# Fitting a minibinder to the Intersectin-1 C2 domain

A lone tryptophan sits in a loop of our target, the C2 domain of human Intersectin-1, at a site that also includes β-strands and a positively charged helix.

Target sequence: KKREKAYLVRSQRATGIGRLMVNVVEGIELKPCRSHGKSNPYCEVTMGSQCHITKTIQDTLNPKWNSNCQFFIRDLEQEVLCITVFERDQFSPDDFLGRTEIRVADIKKDQGSKGPV

Starting binder, 86 residues: SNYLRFLNFFVYIYSGMPNLEELKAILGDDDDDFDEEDYEELLEELREEVKEEMRENGKKYGNPEAVENMIKMFDNDPEFRKQFLQ

The two are predicted to dock like this:
């Protein structure tokens, strides 16, 4: 009976869509923000209405966030993971530094992404 | 069009753990034969299975060090573990 219930749960897990694990490791070679003389970058990671915001790292052009999050996948074919890099600004709206968009249906398990976004 | 040369990140799809509500929906109304100790034991078994899946995918598809760090967070960070249960 206990094994039968465990089997049922495991069968449902095997047919479920699952979760997306994301590790935002680092940004490399940011362009300096001339209006402030410094860069204070952070990332916004989104999938639909789900959102994770990394810490802001002060005064760097090579931020190492190493930020982990996960998202619930409800529709494999329509979900898009978006990672957007911003510059935190004390006196004006935050500046956009870059964005990458990945269709969840296109993710091969273990895929990392590098390069210009 | 971008203001950085590289964004280094790792993404990975894995089977999740059901939360309590999802477990009840799967198991139905068999309350007399499945007590709280059975429930906790099943959750622990599933927890270990999720960790095994993470390791297998890390070895097969890419970044075993990042996966081991996530497993350590899963074991040692109750808030991170709650994310897996939702």
């Amino acid at each position: 009976k206990k094994r039968e219930k465990a089997y049922l749960v495991r069968s449902q897990r095997a047919t479920g869509i699952g979760r997306l694990m994301v590790n935002v490791v680092e940004g490399i070679e940011l362009k300096p923000c001339r209006s402030h003389g410094k860069s204070n970058p952070y990332c916004e990671v989104t999938m639909g209405s789900q959102c994770h915001i990394t810490k802001t790292i002060q005064d760097t052009l090579n931020p190492k966030w190493n930020s982990n999050c996960q998202f619930f996948i409800r529709d494999l074919e329509q979900e898009v993971l978006c990672i957007t890099v911003f510059e935190r600004d004390q006196f004006s709206p935050d500046d956009f530094l870059g964005r990458t968009e990945i269709r969840v249906a296109d993710i091969k398990k273990d895929q990392g992404s590098k390069g210009p976004v | 069009s971008n203001y950085l040369r590289f964004l280094n990140f790792f993404v990975y799809i894995y089977s999740g753990m059901p939360n309590l509500e999802e477990l009840k929906a799967i198991l139905g109304d068999d309350d007399d034969d499945f007590d709280e100790e059975d429930y906790e034991e099943l959750l622990e078994e599933l927890r270990e299975e999720v960790k095994e899946e993470m390791r297998e995918n890390g070895k097969k598809y890419g970044n075993p060090e990042a996966v081991e760090n996530m497993i350590k967070m899963f074991d040692n960070d109750p808030e991170f573990r709650k994310q897996f249960l939702q």

Every structure here is computed, and every effect comes from comparing how modelled interfaces score, not from measurement. Each mutant is compared with its parent, the best design so far. Residues belong to the binder unless marked as the target's.

## Mutant 1

The starting binder has no reliable pose. What do Leu7→Pro, Tyr12→Phe and Tyr14→Phe do in its strand?

Prediction: The mutant underperforms in silico, still without a dependable pose. Proline lacks a backbone NH and may disrupt the strand.

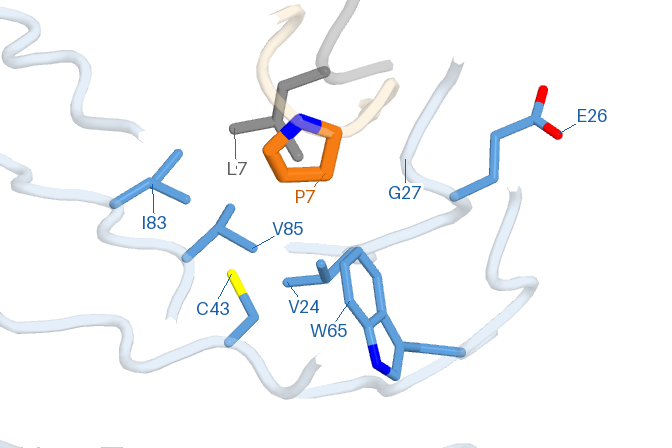
Leu7→Pro (old side chain gray, new orange) with target Trp65 and Ile83 (blue). Here and below, any dashes link polar atoms that lie close in one sampled model; the description keeps to bonds found in a majority of the models.

## Mutant 2

Does a larger loop aromatic, Tyr3→Trp, matter?

Prediction: The effect is slightly negative, with no trustworthy contacts to explain it.

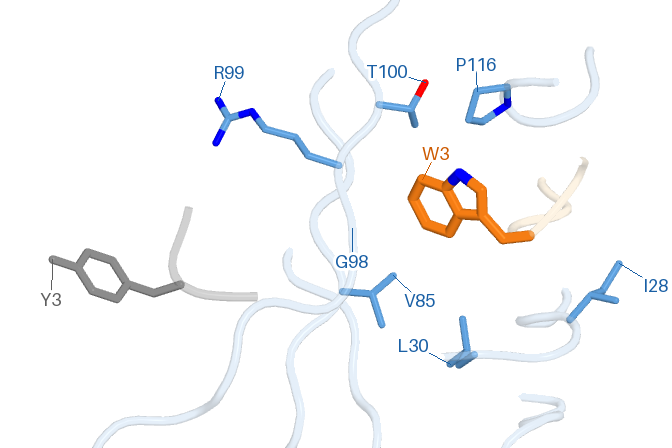
Tyr3→Trp with target Ile28 and Thr100, the old binder overlaid on the new pose.

## Mutant 3

What about Asn2→Met in a loop, with Val11→Lys and Tyr14→Leu in the strand?

Prediction: Together they are harmless, but placement remains uncertain. The starting design stays the parent.

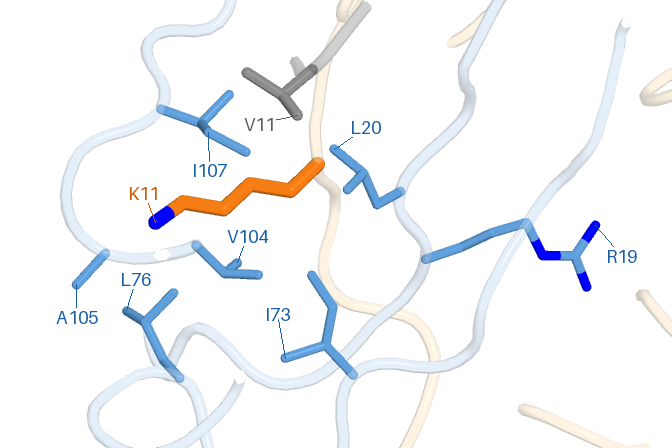
Val11→Lys, overlaid, with target Leu20, Ile73 and Ile107.

## Mutant 4

How do Arg5→His (loop), Ile13→Trp (strand) and Tyr61→Lys (helix 2) fare?

Prediction: Slightly superior by the score, this mutant becomes the parent. A credible pose appears, with Trp13 against target Ile73, Leu76, Val104 and Lys108. Lys61 forms a salt bridge to target Asp110, while His5 grazes target Pro116. Hydrophobic packing and charge pairing may both contribute.

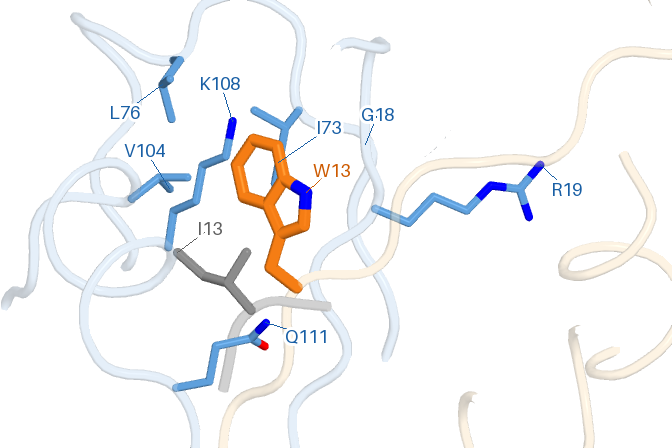
Ile13→Trp with target Ile73, Leu76, Val104 and Lys108.

## Mutant 5

Strand residue Asn8 pairs its backbone with target Val25 and Glu26, rests against both and adds a hydrogen bond to the glutamate. What follows from Asn8→Ser?

Prediction: The mutation is harmful, and the pose becomes uncertain. Serine may be too short to keep those side-chain contacts.

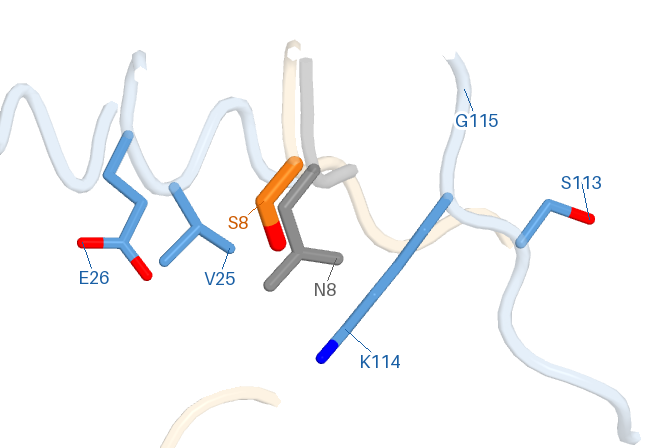
Asn8→Ser with target Val25 and Glu26.

## Mutant 6

Strand residue Phe10 pairs with target Asn23 and touches target Gly112 and Ser113. In loops, Ser15 hydrogen-bonds to the target's Arg13 and Gly16 backbones, and Phe34 meets target Lys5. What do Phe10→Lys, Ser15→Leu and Phe34→Glu change?

Prediction: The effect is neutral, and the parent stays. Side-chain contacts fade, but Lys10 keeps the backbone pairing. The pose shifts, and new bonds from Leu4 to target Ser113 and Lys114 may compensate.

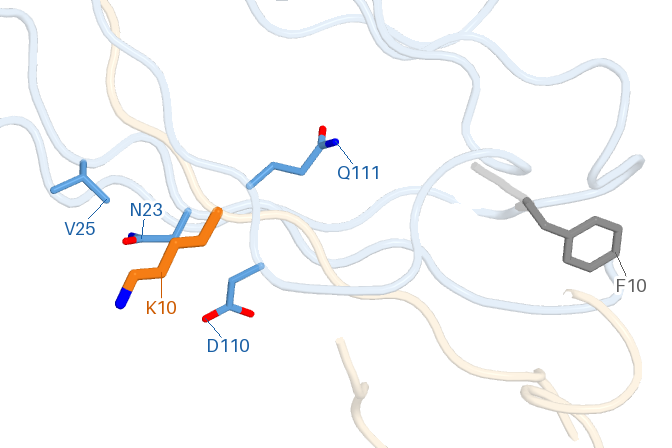
Phe10→Lys, overlaid, with target Asn23 and Val25.

## Mutant 7

Ser15 bonds to the target backbone, and Gln83 in helix 4 to target Arg19 and Gln70. What happens with Ser15→Pro and Gln83→Met?

Prediction: The pair destabilizes the modelled complex, leaving no reliable pose. Both mutations remove side-chain hydrogen bonding, but neither can be blamed alone.

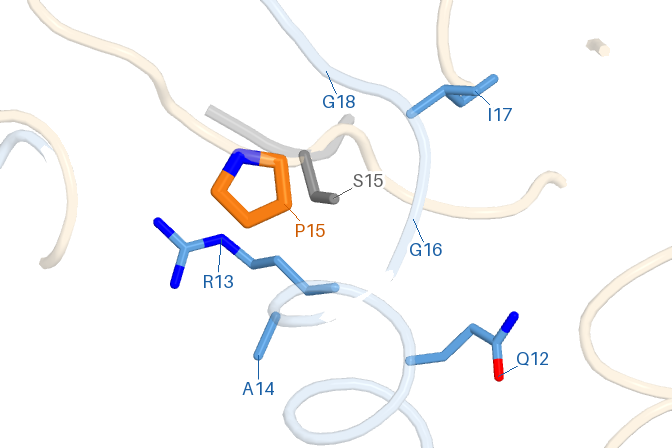
Ser15→Pro with target Arg13 and Gly16.

## Mutant 8

Met70 in helix 3 lies across target Met21, Val22 and Asn23. How does Met70→Gln compare?

Prediction: It is inferior by the score and cannot be placed with confidence. The two side chains are similar in size, so this patch probably prefers a nonpolar partner.

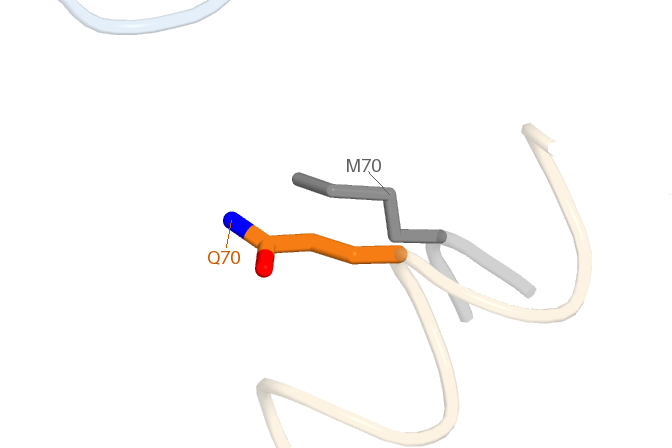
Met70→Gln, overlaid, with no target residue near enough to draw.

## Mutant 9

Trp13 contacts the hydrophobic patch around target Ile73, and Asn57 in helix 2 touches target Gln111. What comes of Trp13→Ile with Asn57→Tyr?

Prediction: The mutant outperforms the parent in silico and replaces it. Ile13 nestles against target Ile73, Ile107 and Lys108, so the large ring appears dispensable. Tyr57 keeps the old contact and hydrogen-bonds to target Asp110, perhaps thanks to its longer reach.

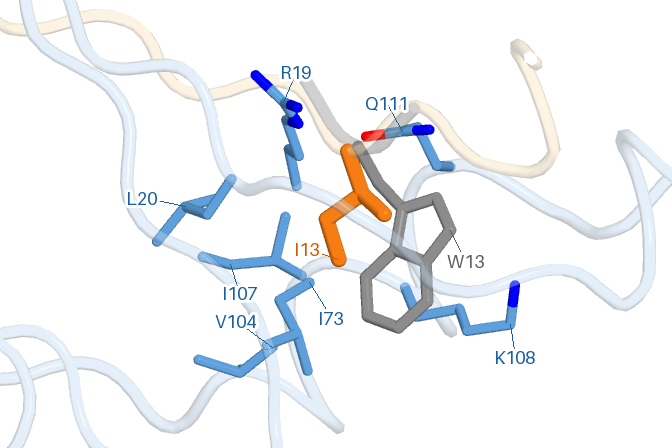
Trp13→Ile with target Ile73, Ile107 and Lys108.

## Mutant 10

Strand residue Leu7 touches target Trp65 and Ile83, Ser15 bonds to target Arg13, and Phe34 leans on target Lys2 and Lys5. What about Leu7→Arg, Ser15→Ile and Phe34→Asp?

Prediction: The effect is strongly negative, and the pose is no longer dependable. Similar mutations at 15 and 34 are tolerated in mutant 6, making arginine's charge among hydrophobic residues the likeliest cause.

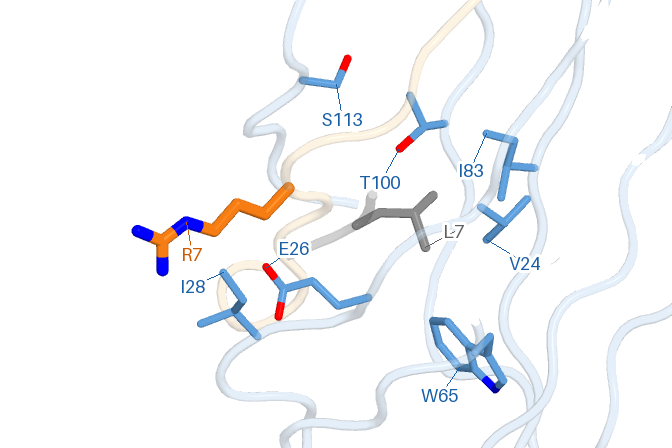
Leu7→Arg with target Trp65 and Ile83.

## Mutant 11

Tyr14 lies against target Arg19 and Met21 and hydrogen-bonds to target Gln70. Ser15 bonds to target Arg13, and loop residue Asn63 brushes target Val25. How do Tyr14→Ser, Ser15→Pro and Asn63→Gln fare?

Prediction: They are very helpful, and all carry forward. Ser14 retains backbone pairing with target Arg19, Pro15 rests on target Arg13, and Gln63 makes no lasting contact. Phe84 now reaches target Met21. A smaller residue 14 may make room, while proline may stiffen the loop.

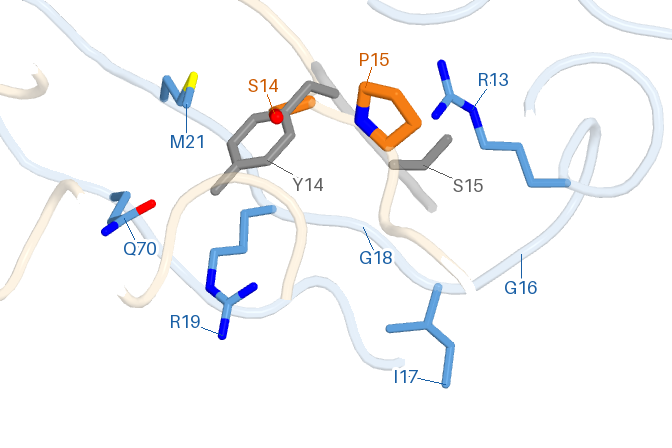
Tyr14→Ser and Ser15→Pro with target Arg13, Arg19 and Met21.

## Mutant 12

Tyr12 and Ser14 pair with target Met21 and Arg19, and Asn69 in helix 3 hydrogen-bonds to target Asn66. What do Tyr12→Phe, Ser14→Tyr and Asn69→Gln do?

Prediction: This mutant underperforms badly in silico. Backbone pairing survives, but Gln69 loses the hydrogen bond and Phe84 leaves target Met21, possibly crowded out by Tyr14.

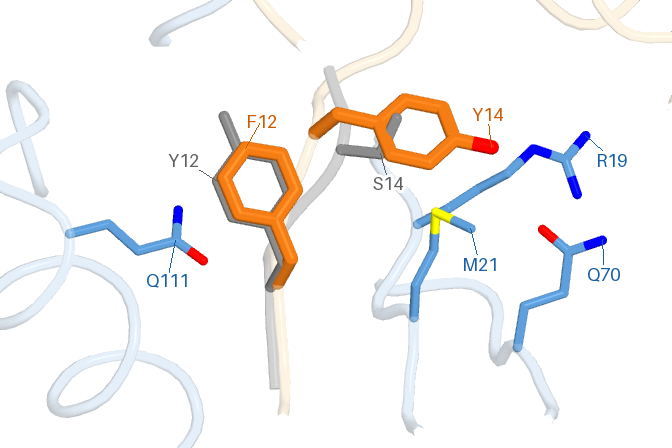
Tyr12→Phe and Ser14→Tyr with target Arg19, Met21 and Gln111.

## Mutant 13

Asn8 holds target Val25 and Glu26, Ser14 touches target Met21, and Lys61 pairs with target Asp110. What follows from Asn8→Gly, Ser14→Tyr and Lys61→Tyr?

Prediction: The modelled complex is greatly destabilized. Gly8 keeps only backbone bonds. Although Tyr14 regains target Gln70 and Tyr61 meets target Gln111, both the salt bridge and Tyr57's bond to target Asp110 vanish. Several losses probably add up.

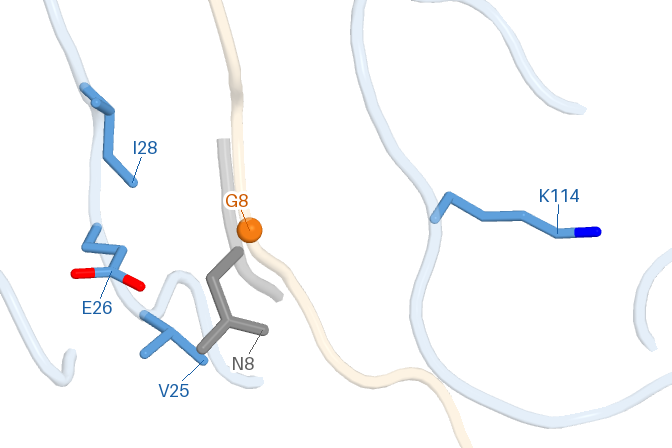
Asn8→Gly with target Val25 and Glu26.

## Mutant 14

Phe74 in helix 3 presses on target Met21. How does Phe74→Leu compare?

Prediction: The effect is positive, giving a new parent. Leu74 has no persistent target contact, but Asn69 gains hydrogen bonds to target Asn23 and Asn68, and Met70 also reaches the latter. Less bulk may let the helix settle better.

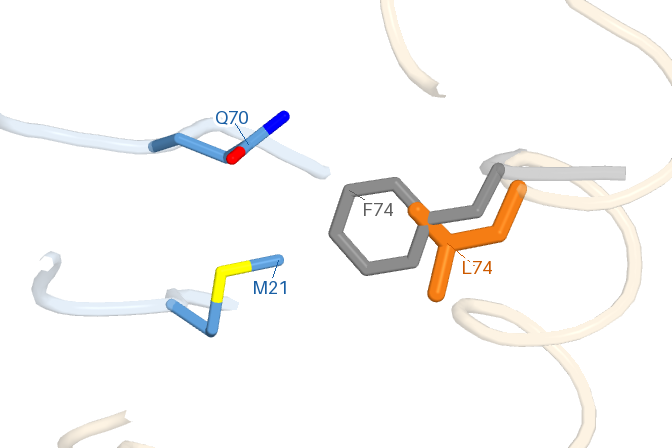
Phe74→Leu with target Met21 and Gln70.

## Mutant 15

Loop residue Asp31 forms a salt bridge with target Lys5, and Ala66 in helix 3 skims target Asn23 and Val25. Phe80 in helix 4 covers target Met21 and Asn68 through Gln70. What about Asp31→Tyr, Ala66→Thr and Phe80→Gln?

Prediction: The mutant is far inferior by the score. Thr66 packs more closely, but Tyr31 and Gln80 disengage. Losing the salt bridge and aromatic cover likely outweighs that gain.

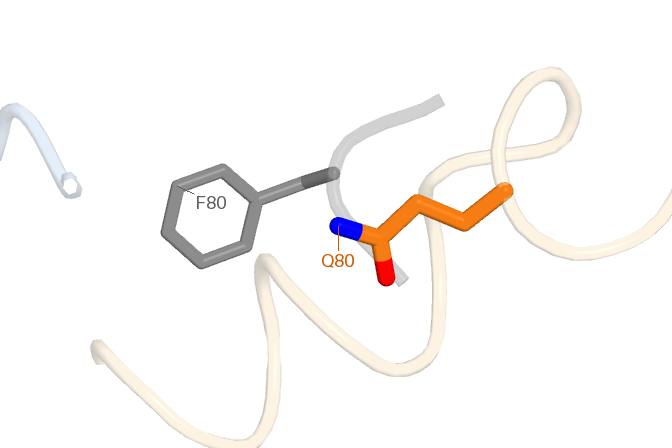
Phe80→Gln, overlaid, with no target residue near enough to draw.

## What this target wants

Mutant 14 is the best design, far outperforming the start in silico with a confidently modelled interface. It carries Arg5→His, Tyr14→Ser, Ser15→Pro, Asn57→Tyr, Tyr61→Lys, Asn63→Gln and Phe74→Leu.

Final sequence: SNYLHFLNFFVYISPGMPNLEELKAILGDDDDDFDEEDYEELLEELREEVKEEMREYGKKKGQPEAVENMIKMLDNDPEFRKQFLQ

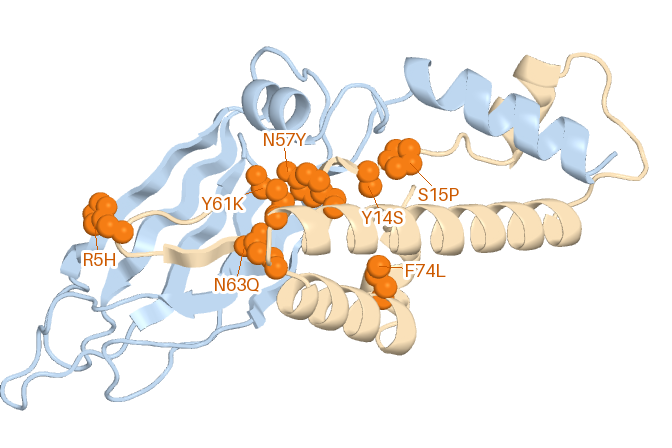
The final complex, target pale blue and binder pale orange, with mutated side chains as orange spheres.

The predictions favor a strand whose residues 8, 10, 12 and 14 pair with the target backbone, with asparagine at 8 and probably a small residue at 14. Between them, hydrophobic Leu7, Phe9, Val11 and Ile13 meet target Ile83, Val22, Ile107 and Ile73.

Around that strand, they favor nonpolar Met70, Phe80 and Phe84 over target Met21, and hydrogen-bonding Tyr57 and positive Lys61 beside target Asp110. Acidic residues at 31, 33, 38, 41, 49 and 53 complement the target's basic N-terminal stretch, though none is tested alone.

Single mutations argue against serine at 8, polar glutamine at 70 and bulky phenylalanine at 74. Combined mutations caution, less certainly, against proline or charge at 7, tyrosine at 14 and a polar residue at 80.